Substitutions in a nanobody against a bacterial DUF3127 protein

The target is a bacterial DUF3127 domain-containing protein. The site lies mostly on its strands, where tryptophans and tyrosines sit among charged side chains, and extends into neighbouring loops.

Target sequence: MEINGKIVELLPVKSGQSANGEWRKQEYILETDGQYPKKICFMAWGDKIDQFNIKQGETVEVSVDLESREYNGRWYTDVKAWKVSRDGATSESSHSYDGQDYTDQQRPNIDSLDNDVIPF

Starting nanobody: QVQLVESGGGLVQAGGTLKLSCAASGSISAFDLMAWYRQAPGKQRELVASIVRYLPDSYADSVKGRFTISKDNAENTLYLRMNSLKPEDTAVYYCKAFVDLGRESYDYWGQGTQVTVSS

Co-folded model of the target and the binder:
Amino acid sequence: MEINGKIVELLPVKSGQSANGEWRKQEYILETDGQYPKKICFMAWGDKIDQFNIKQGETVEVSVDLESREYNGRWYTDVKAWKVSRDGATSESSHSYDGQDYTDQQRPNIDSLDNDVIPF
Amino acid sequence: QVQLVESGGGLVQAGGTLKLSCAASGSISAFDLMAWYRQAPGKQRELVASIVRYLPDSYADSVKGRFTISKDNAENTLYLRMNSLKPEDTAVYYCKAFVDLGRESYDYWGQGTQVTVSS
């Protein structure tokens, strides 16, 4: 699932200790384009923060995974980035939190190229 | 708001195995971090093993290869399986959980369970 827009804010990096180092999490605010702009908060964890290297003011397409968790009777949705694209460049991580996700959104490329017996 | 209760400690001979449990009074699937700490008499408390959401599990060098952290979301329980125990593993073991909900974050600690490894 992709979200597109301009990075209008980088929230402070949150961090703490893990048994062999430090964990890190950063949230970002993306503002969509169009007549009625909307703000979307998304996050990156660990080394993906550095790999994506998101800067305020950039126009990006962000591929995100959505996962919700319940805490004290309320549902909270994580919007986690796994790929960032800019001006035809792409920053992608193959690692995902579930360990097995691929970017397997192969498009349903309906118009495959062509040859003769192609159903479409 | 969440209570954590450790169990499974006790006296064991060197080379032995113990399995610690940390039962939570609420859902553990929401936590960003769950961890085991330990504190030996006269020592500082140290982080032994941790599970961090979206990151690989991690271990202190002193226990790597001997200890295994795991959790069971259905039972709302964190575990520490301790193999090849040594006298230097003698400590009070504490369970910790942490959640970051954006505007709010919470830390929870258990009361501890004693592990004593005799030679």
């Amino acid at each position: 699932m992709e979200i597109n827009g301009k990075i209008v804010e980088l929230l402070p990096v949150k961090s703490g200790q893990s048994a062999n180092g430090e964990w890190r999490k950063q949230e970002y605010i993306l503002e969509t384009d169009g007549q009625y702009p909307k703000k979307i908060c998304f996050m990156a964890w660990g080394d993906k923060i550095d790999q994506f290297n998101i800067k305020q003011g950039e126009t990006v397409e962000v591929s995100v995974d959505l996962e919700s968790r319940e805490y004290n009777g309320r549902w909270y949705t994580d919007v986690k980035a796994w790929k960032v694209s800019r001006d035809g460049a792409t920053s992608e991580s193959s690692h995902s939190y579930d360990g097995q996700d691929y970017t397997d959104q192969q498009r349903p490329n309906i118009d495959s190229l062509d040859n003769d017996v192609i159903p479409f | 708001q969440v209570q954590l209760v450790e169990s499974g400690g006790g006296l064991v001979q060197a080379g032995g195995t113990l399995k610690l449990s940390c039962a939570a009074s609420g859902s553990i699937s929401a936590f960003d971090l769950m961890a085991w700490y330990r504190q030996a008499p006269g020592k500082q408390r140290e982080l032994v093993a941790s599970i961090v959401r979206y990151l690989p599990d991690s271990y202190a060098d002193s226990v790597k290869g001997r200890f295994t952290i795991s959790k069971d979301n259905a039972e709302n329980t964190l575990y520490l399986r301790m193999n090849s125990l040594k006298p230097e593993d003698t400590a009070v073991y504490y369970c910790k959980a942490f959640v970051d909900l954006g505007r709010e974050s919470y830390d929870y600690w258990g009361q501890g369970t004693q592990v004593t490894v005799s030679s």

All structures and binding effects here are computed; none has been measured. Numbering runs sequentially along each chain and follows no antibody scheme. Each round makes substitutions in the binder, starting from the best design so far.

1. The first round pairs Tyr54Leu in CDR2 with Tyr106Phe in CDR3. Tyr54 lies against target Trp45 and Lys80 and hydrogen-bonds to Glu67 and Asp78, while Tyr106 rests on target Tyr71. Swap in both and the nanobody ends up a much weaker predicted binder. The new residues keep the packing, but position 54 loses its hydrogen bonds along with its ring. Either loss could matter, although the two substitutions cannot be separated.

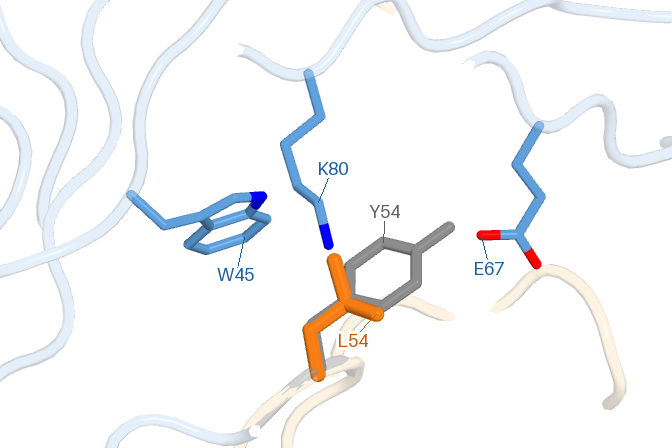
Tyr54Leu near target Trp45, Glu67 and Lys80, with the old binder laid onto the new pose, the old side chain gray, the new one orange and target residues blue. Each close-up shows one of several predicted models, with close polar atoms joined by dashes; the text counts only contacts that most of the models share.

2. Phe98Tyr adds a hydroxyl to a CDR3 ring that sits on target Trp23. Judged against the starting design, it confers essentially no change in predicted binding, and Phe98 stays. Tyrosine makes the same contact, so the hydroxyl seems to add nothing.

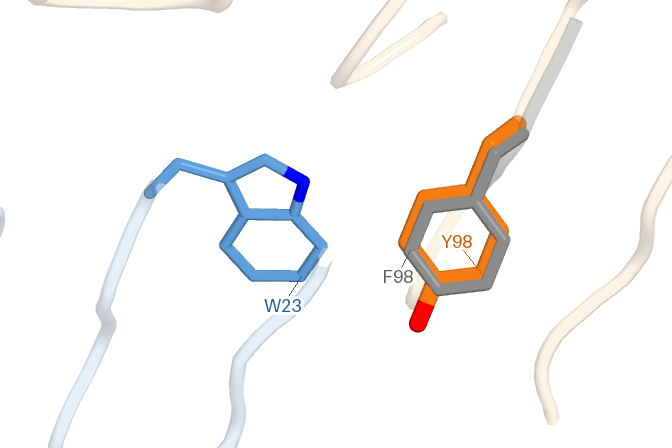
Phe98Tyr beside target Trp23.

3. Tyr54Phe removes the hydroxyl that bonds to target Glu67 and Asp78, and Leu101Ile reshapes a CDR3 contact with target Tyr71 and Tyr76. Taken together, they appear to favor binding in the model, and both are carried forward. Phe54 keeps target Trp45 and Lys80 and adds Met43, Ile101 adds target Arg69, and binder Arg53 forms a salt bridge with target Asp78. Neither substitution can take the credit alone, but the hydroxyl looks dispensable here, which hints that round 1 missed the ring more.

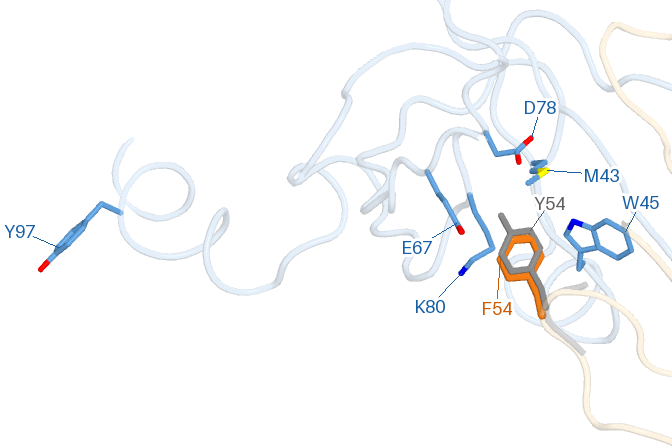
Tyr54Phe among target Met43, Trp45, Glu67, Asp78 and Lys80.

4. Arg53Glu reverses a CDR2 charge that pairs with target Glu67 and Asp78 while lying close to the like charge of Arg69. Predicted binding suffers badly, and Arg53 stays. The glutamate only grazes target Trp45, and both salt bridges are gone. The two acids probably reward a positive charge more than Arg69 penalizes it.

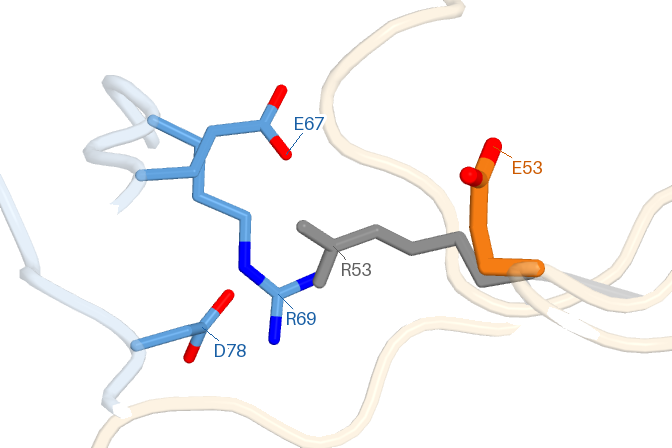
Arg53Glu with target Glu67, Arg69 and Asp78.

5. Asp100Leu replaces the CDR3 acid that bridges target Lys14 and Lys25. Once it is in the sequence, affinity is expected to be lower, so it is dropped. Leucine still lies against Lys14 and keeps the backbone hydrogen bond to target Arg69, which points to the missing salt bridges as the cost.

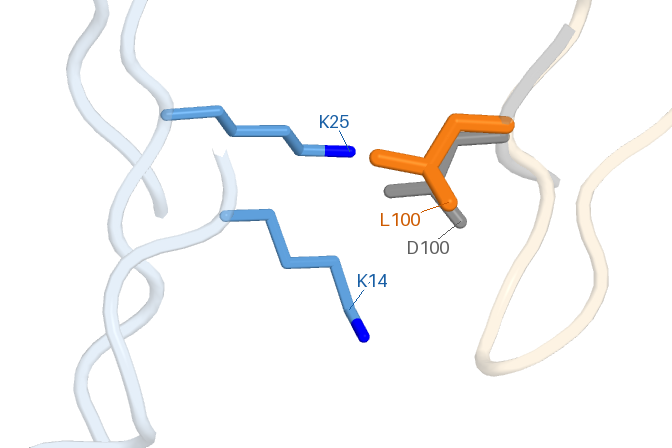
Asp100Leu with target Lys14 and Lys25.

6. Asp32Tyr changes a CDR1 residue that touches target Trp45 and pairs with Arg69. Introduced into the best design so far, it produces a large predicted loss in binding. Tyrosine hydrogen-bonds to target Lys25, Arg69 and Asp78, but the aspartate's salt bridge goes, as do the one from binder Arg53 to Asp78 and some CDR2 packing. The bulky ring seems to make its contacts at its neighbours' expense.

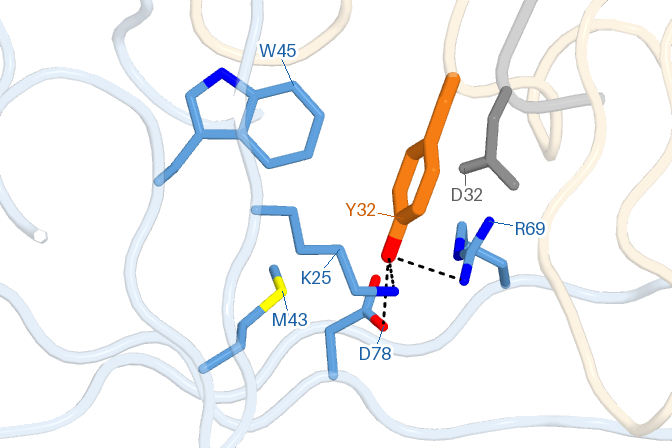
Asp32Tyr among target Lys25, Trp45, Arg69 and Asp78.

7. Ser105Lys puts a positive charge at a CDR3 position that just brushes target Lys14. With it swapped in, the nanobody is predicted to bind much as before, and Ser105 stays. The lysine finds no lasting partner. Binder Asp100 loses its links to target Lys25 and Arg69, and the contacts do not explain why that costs so little.

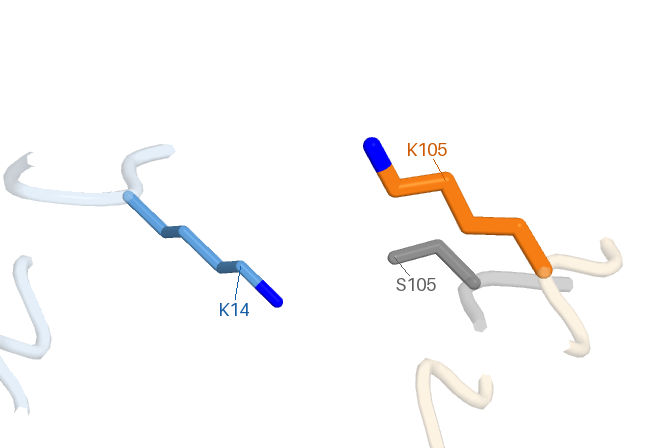
Ser105Lys near target Lys14.

8. Ser58His and Asp100Trp come together. In CDR2, Ser58 hydrogen-bonds to the target loop at Ala19 and Asn20, while Asp100 pairs with target Lys14 and Lys25. Against the best design so far, they confer sharply diminished binding in the model. His58 holds only Asn20, and Trp100 lies across both lysines and target Trp23 without salt bridges. Losing the acid plausibly hurts, as in round 5, though the histidine may contribute.

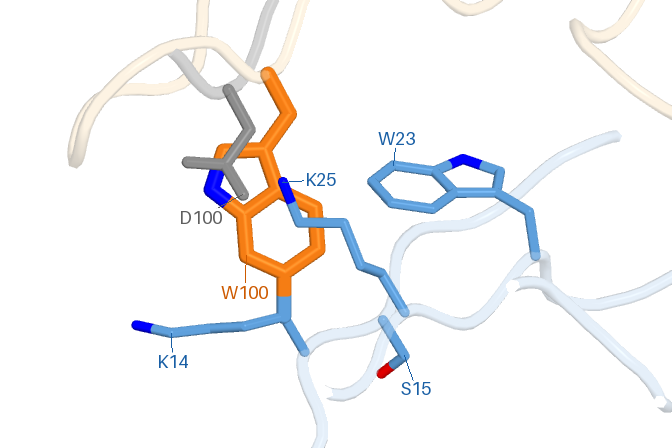
Asp100Trp with target Lys14, Trp23 and Lys25.

9. Ser105Asn tries a neutral amide in place of the serine that skims target Lys14. Taken on its own, it appears binding-neutral in the prediction and is not kept. Like lysine, asparagine makes no persistent contact, suggesting that this position is peripheral.

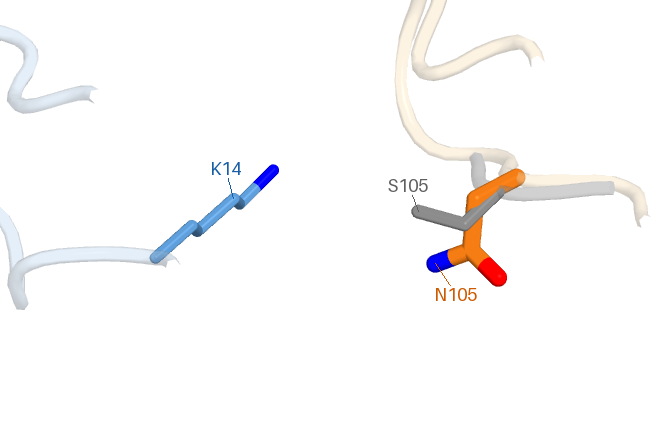
Ser105Asn near target Lys14.

10. Leu33Ile moves the branch point of a CDR1 side chain in marginal contact with target Gln17 and Trp23. Computed binding is practically unaffected, and Leu33 remains. Isoleucine settles onto Trp23 while binder Leu55 comes off it, so one contact may simply replace another.

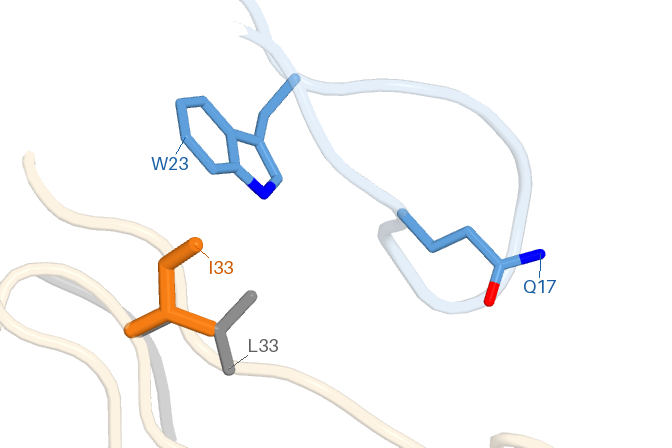
Leu33Ile with target Gln17 and Trp23.

11. Tyr108Phe removes a CDR3 hydroxyl that hydrogen-bonds to target Tyr71. With phenylalanine in the sequence, predicted affinity is about unchanged, and Tyr108 is retained. The bond is lost and the ring hardly reaches Tyr71. That bond is probably worth little, perhaps because water can replace it.

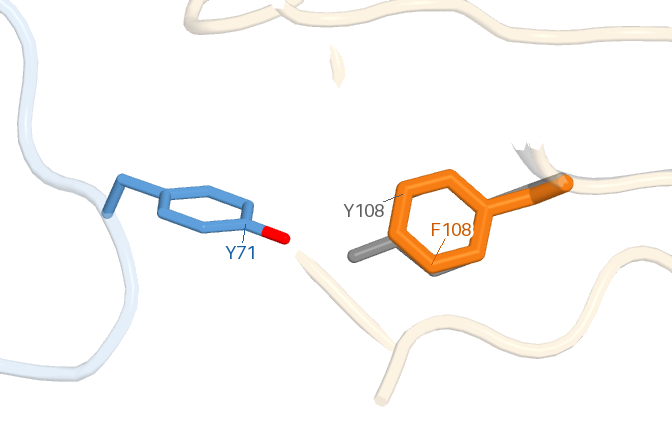
Tyr108Phe beside target Tyr71.

12. Arg53Glu returns alongside Leu55Gly. Arg53 pairs with target Glu67 and Asp78, and its CDR2 neighbour Leu55 spans target Trp23 and Trp45. Introduced together, they produce a large loss in modelled binding. Neither new residue holds a contact, and binder Val52 leaves both tryptophans. Since Arg53Glu is already very costly alone, the glycine's share is unclear.

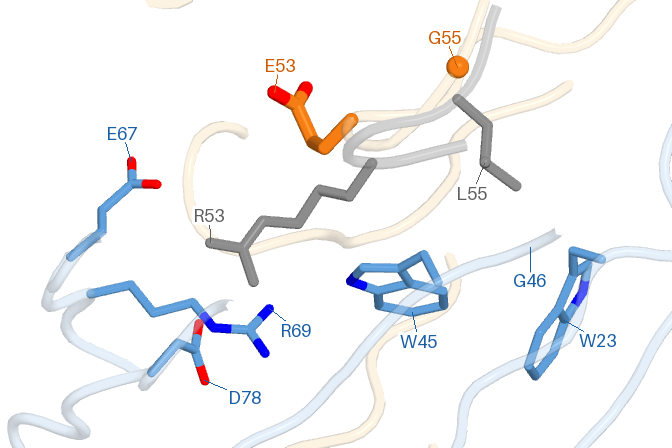
Arg53Glu and Leu55Gly with target Trp23, Trp45, Glu67, Arg69 and Asp78.

13. Ser58Gly removes the side chain that hydrogen-bonds to target Asn20 and the backbone of Ala19. Swap it in and the nanobody ends up a stronger predicted binder, so Gly58 is carried forward. Glycine itself scarcely meets the loop, but the backbones of binder Pro56 and Asp57 now bond to Asn20, and binder Ser50 rests on target Ser18. A smaller, more flexible residue probably lets CDR2 fit the loop more closely.

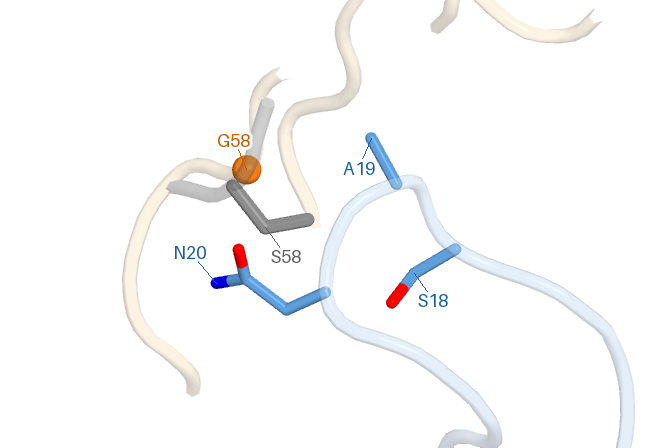
Ser58Gly beside target Ser18, Ala19 and Asn20.

14. Leu33Gly strips away the side chain that lightly touches target Gln17 and Trp23. Judged against the best design so far, it confers diminished predicted binding and is set aside. Glycine has no stable contact, binder Ala30 loses its packing with target Arg69, and binder Leu55 leaves target Trp45. As isoleucine is tolerated here, hydrophobic bulk may serve to brace the neighbouring loops.

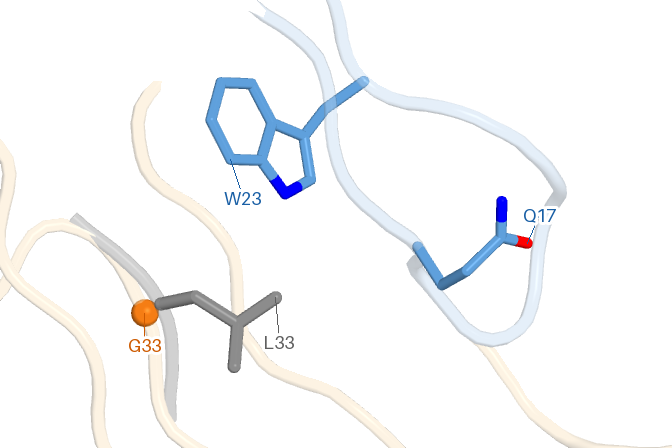
Leu33Gly with target Gln17 and Trp23.

15. Val52Leu lengthens a CDR2 side chain lying against target Trp23 and Trp45. Predicted binding improves, and Leu52 is kept. Leucine contacts only Trp23, so the contacts alone do not explain the gain; it may simply fit that ring better.

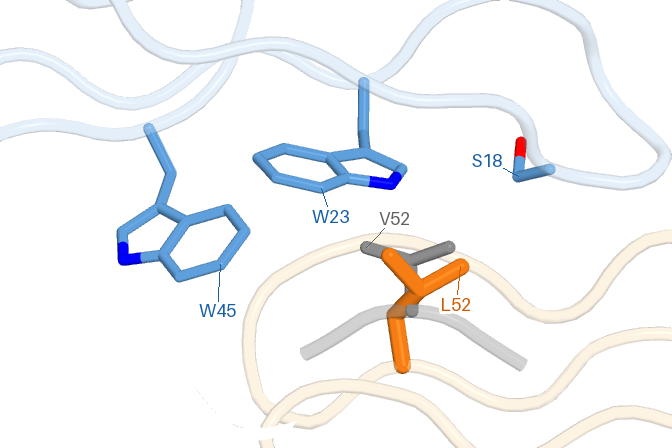
Val52Leu with target Ser18, Trp23 and Trp45.

16. Leu52Ile alters that contact with target Trp23, while Arg103Ser shortens a CDR3 residue at the fringe of target Leu11 and Glu27. Once both are in the sequence, affinity is predicted to be lower, and neither is kept. Ile52 touches target Ser18, Trp23 and Trp45, Ser103 has no regular partner, and binder Asp100 loses a backbone bond to target Lys25. Isoleucine is beta-branched like valine and may fit less well than leucine, but Arg103Ser could equally be responsible.

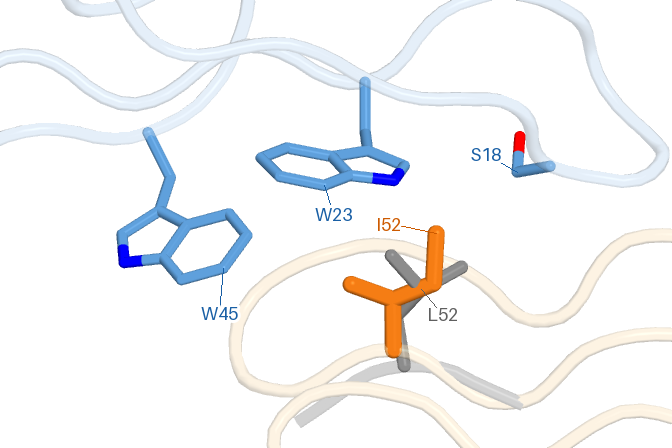
Leu52Ile with target Ser18, Trp23 and Trp45.

17. Phe31Gln in CDR1 accompanies Asp57Ile in CDR2. Phe31 grazes target Arg69 and Tyr71, and the Asp57 backbone bonds to target Asn20. Together they appear to disfavor binding strongly in the model. Gln31 reaches target Glu67 and Asp78, but binder Ala30 lets go of Arg69, binder Asp32 leaves target Trp45, and Ile57 loses the Asn20 bond. CDR1 seems to shift, though either substitution could cause the loss.

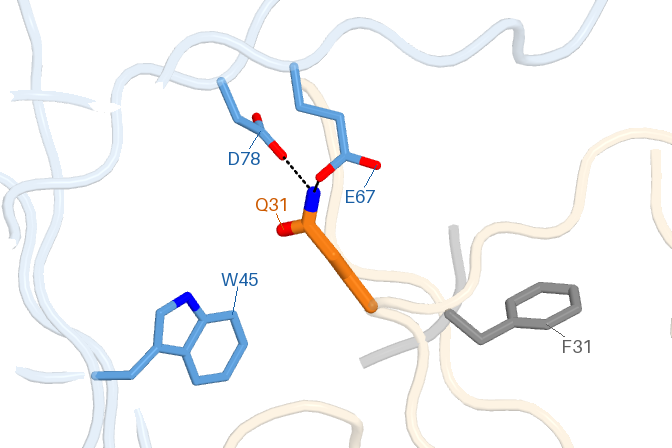
Phe31Gln near target Trp45, Glu67 and Asp78, with the old binder laid onto the new pose.

The best design overall comes from round 15 and carries Val52Leu, Tyr54Phe, Ser58Gly and Leu101Ile. It is predicted to bind far better than the start, with a confidently modelled interface.

Final sequence: QVQLVESGGGLVQAGGTLKLSCAASGSISAFDLMAWYRQAPGKQRELVASILRFLPDGYADSVKGRFTISKDNAENTLYLRMNSLKPEDTAVYYCKAFVDIGRESYDYWGQGTQVTVSS

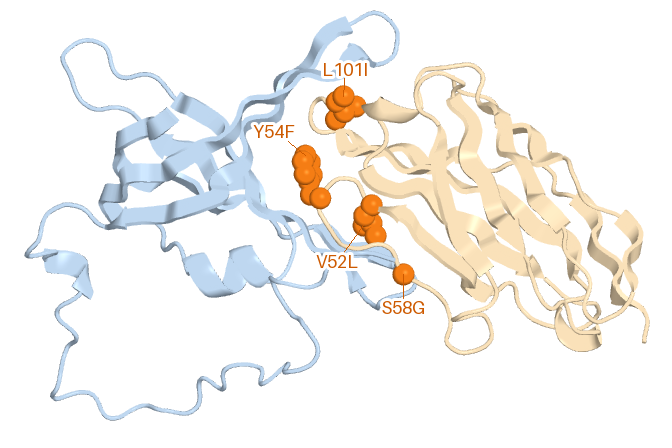
The final complex, with the target pale blue, the binder pale orange and the side chains that differ from the start as orange spheres.

The predictions favor a binder that matches this target's charges: Arg53 for target Glu67 and Asp78, Asp100 for target Lys14 and Lys25, and Asp32 for target Arg69. Around these they favor hydrophobic cover, with binder Leu52, Leu55 and an aromatic residue at 98 on target Trp23. Phe54 on target Met43 and Trp45 and Ile101 on target Tyr71 and Tyr76 are favored as a pair. Glycine suits binder position 58, where the nearby backbone can meet the target loop, whereas position 33 does better with aliphatic bulk. Binder position 105 and the hydroxyls at 98 and 108 seem to matter little.

The changes to avoid, by these predictions, are reversing the charge at 53, trading the acids at 32 and 100 for larger uncharged side chains, and emptying position 33. New contacts are a poor bargain when they displace the salt bridges and packing already in place.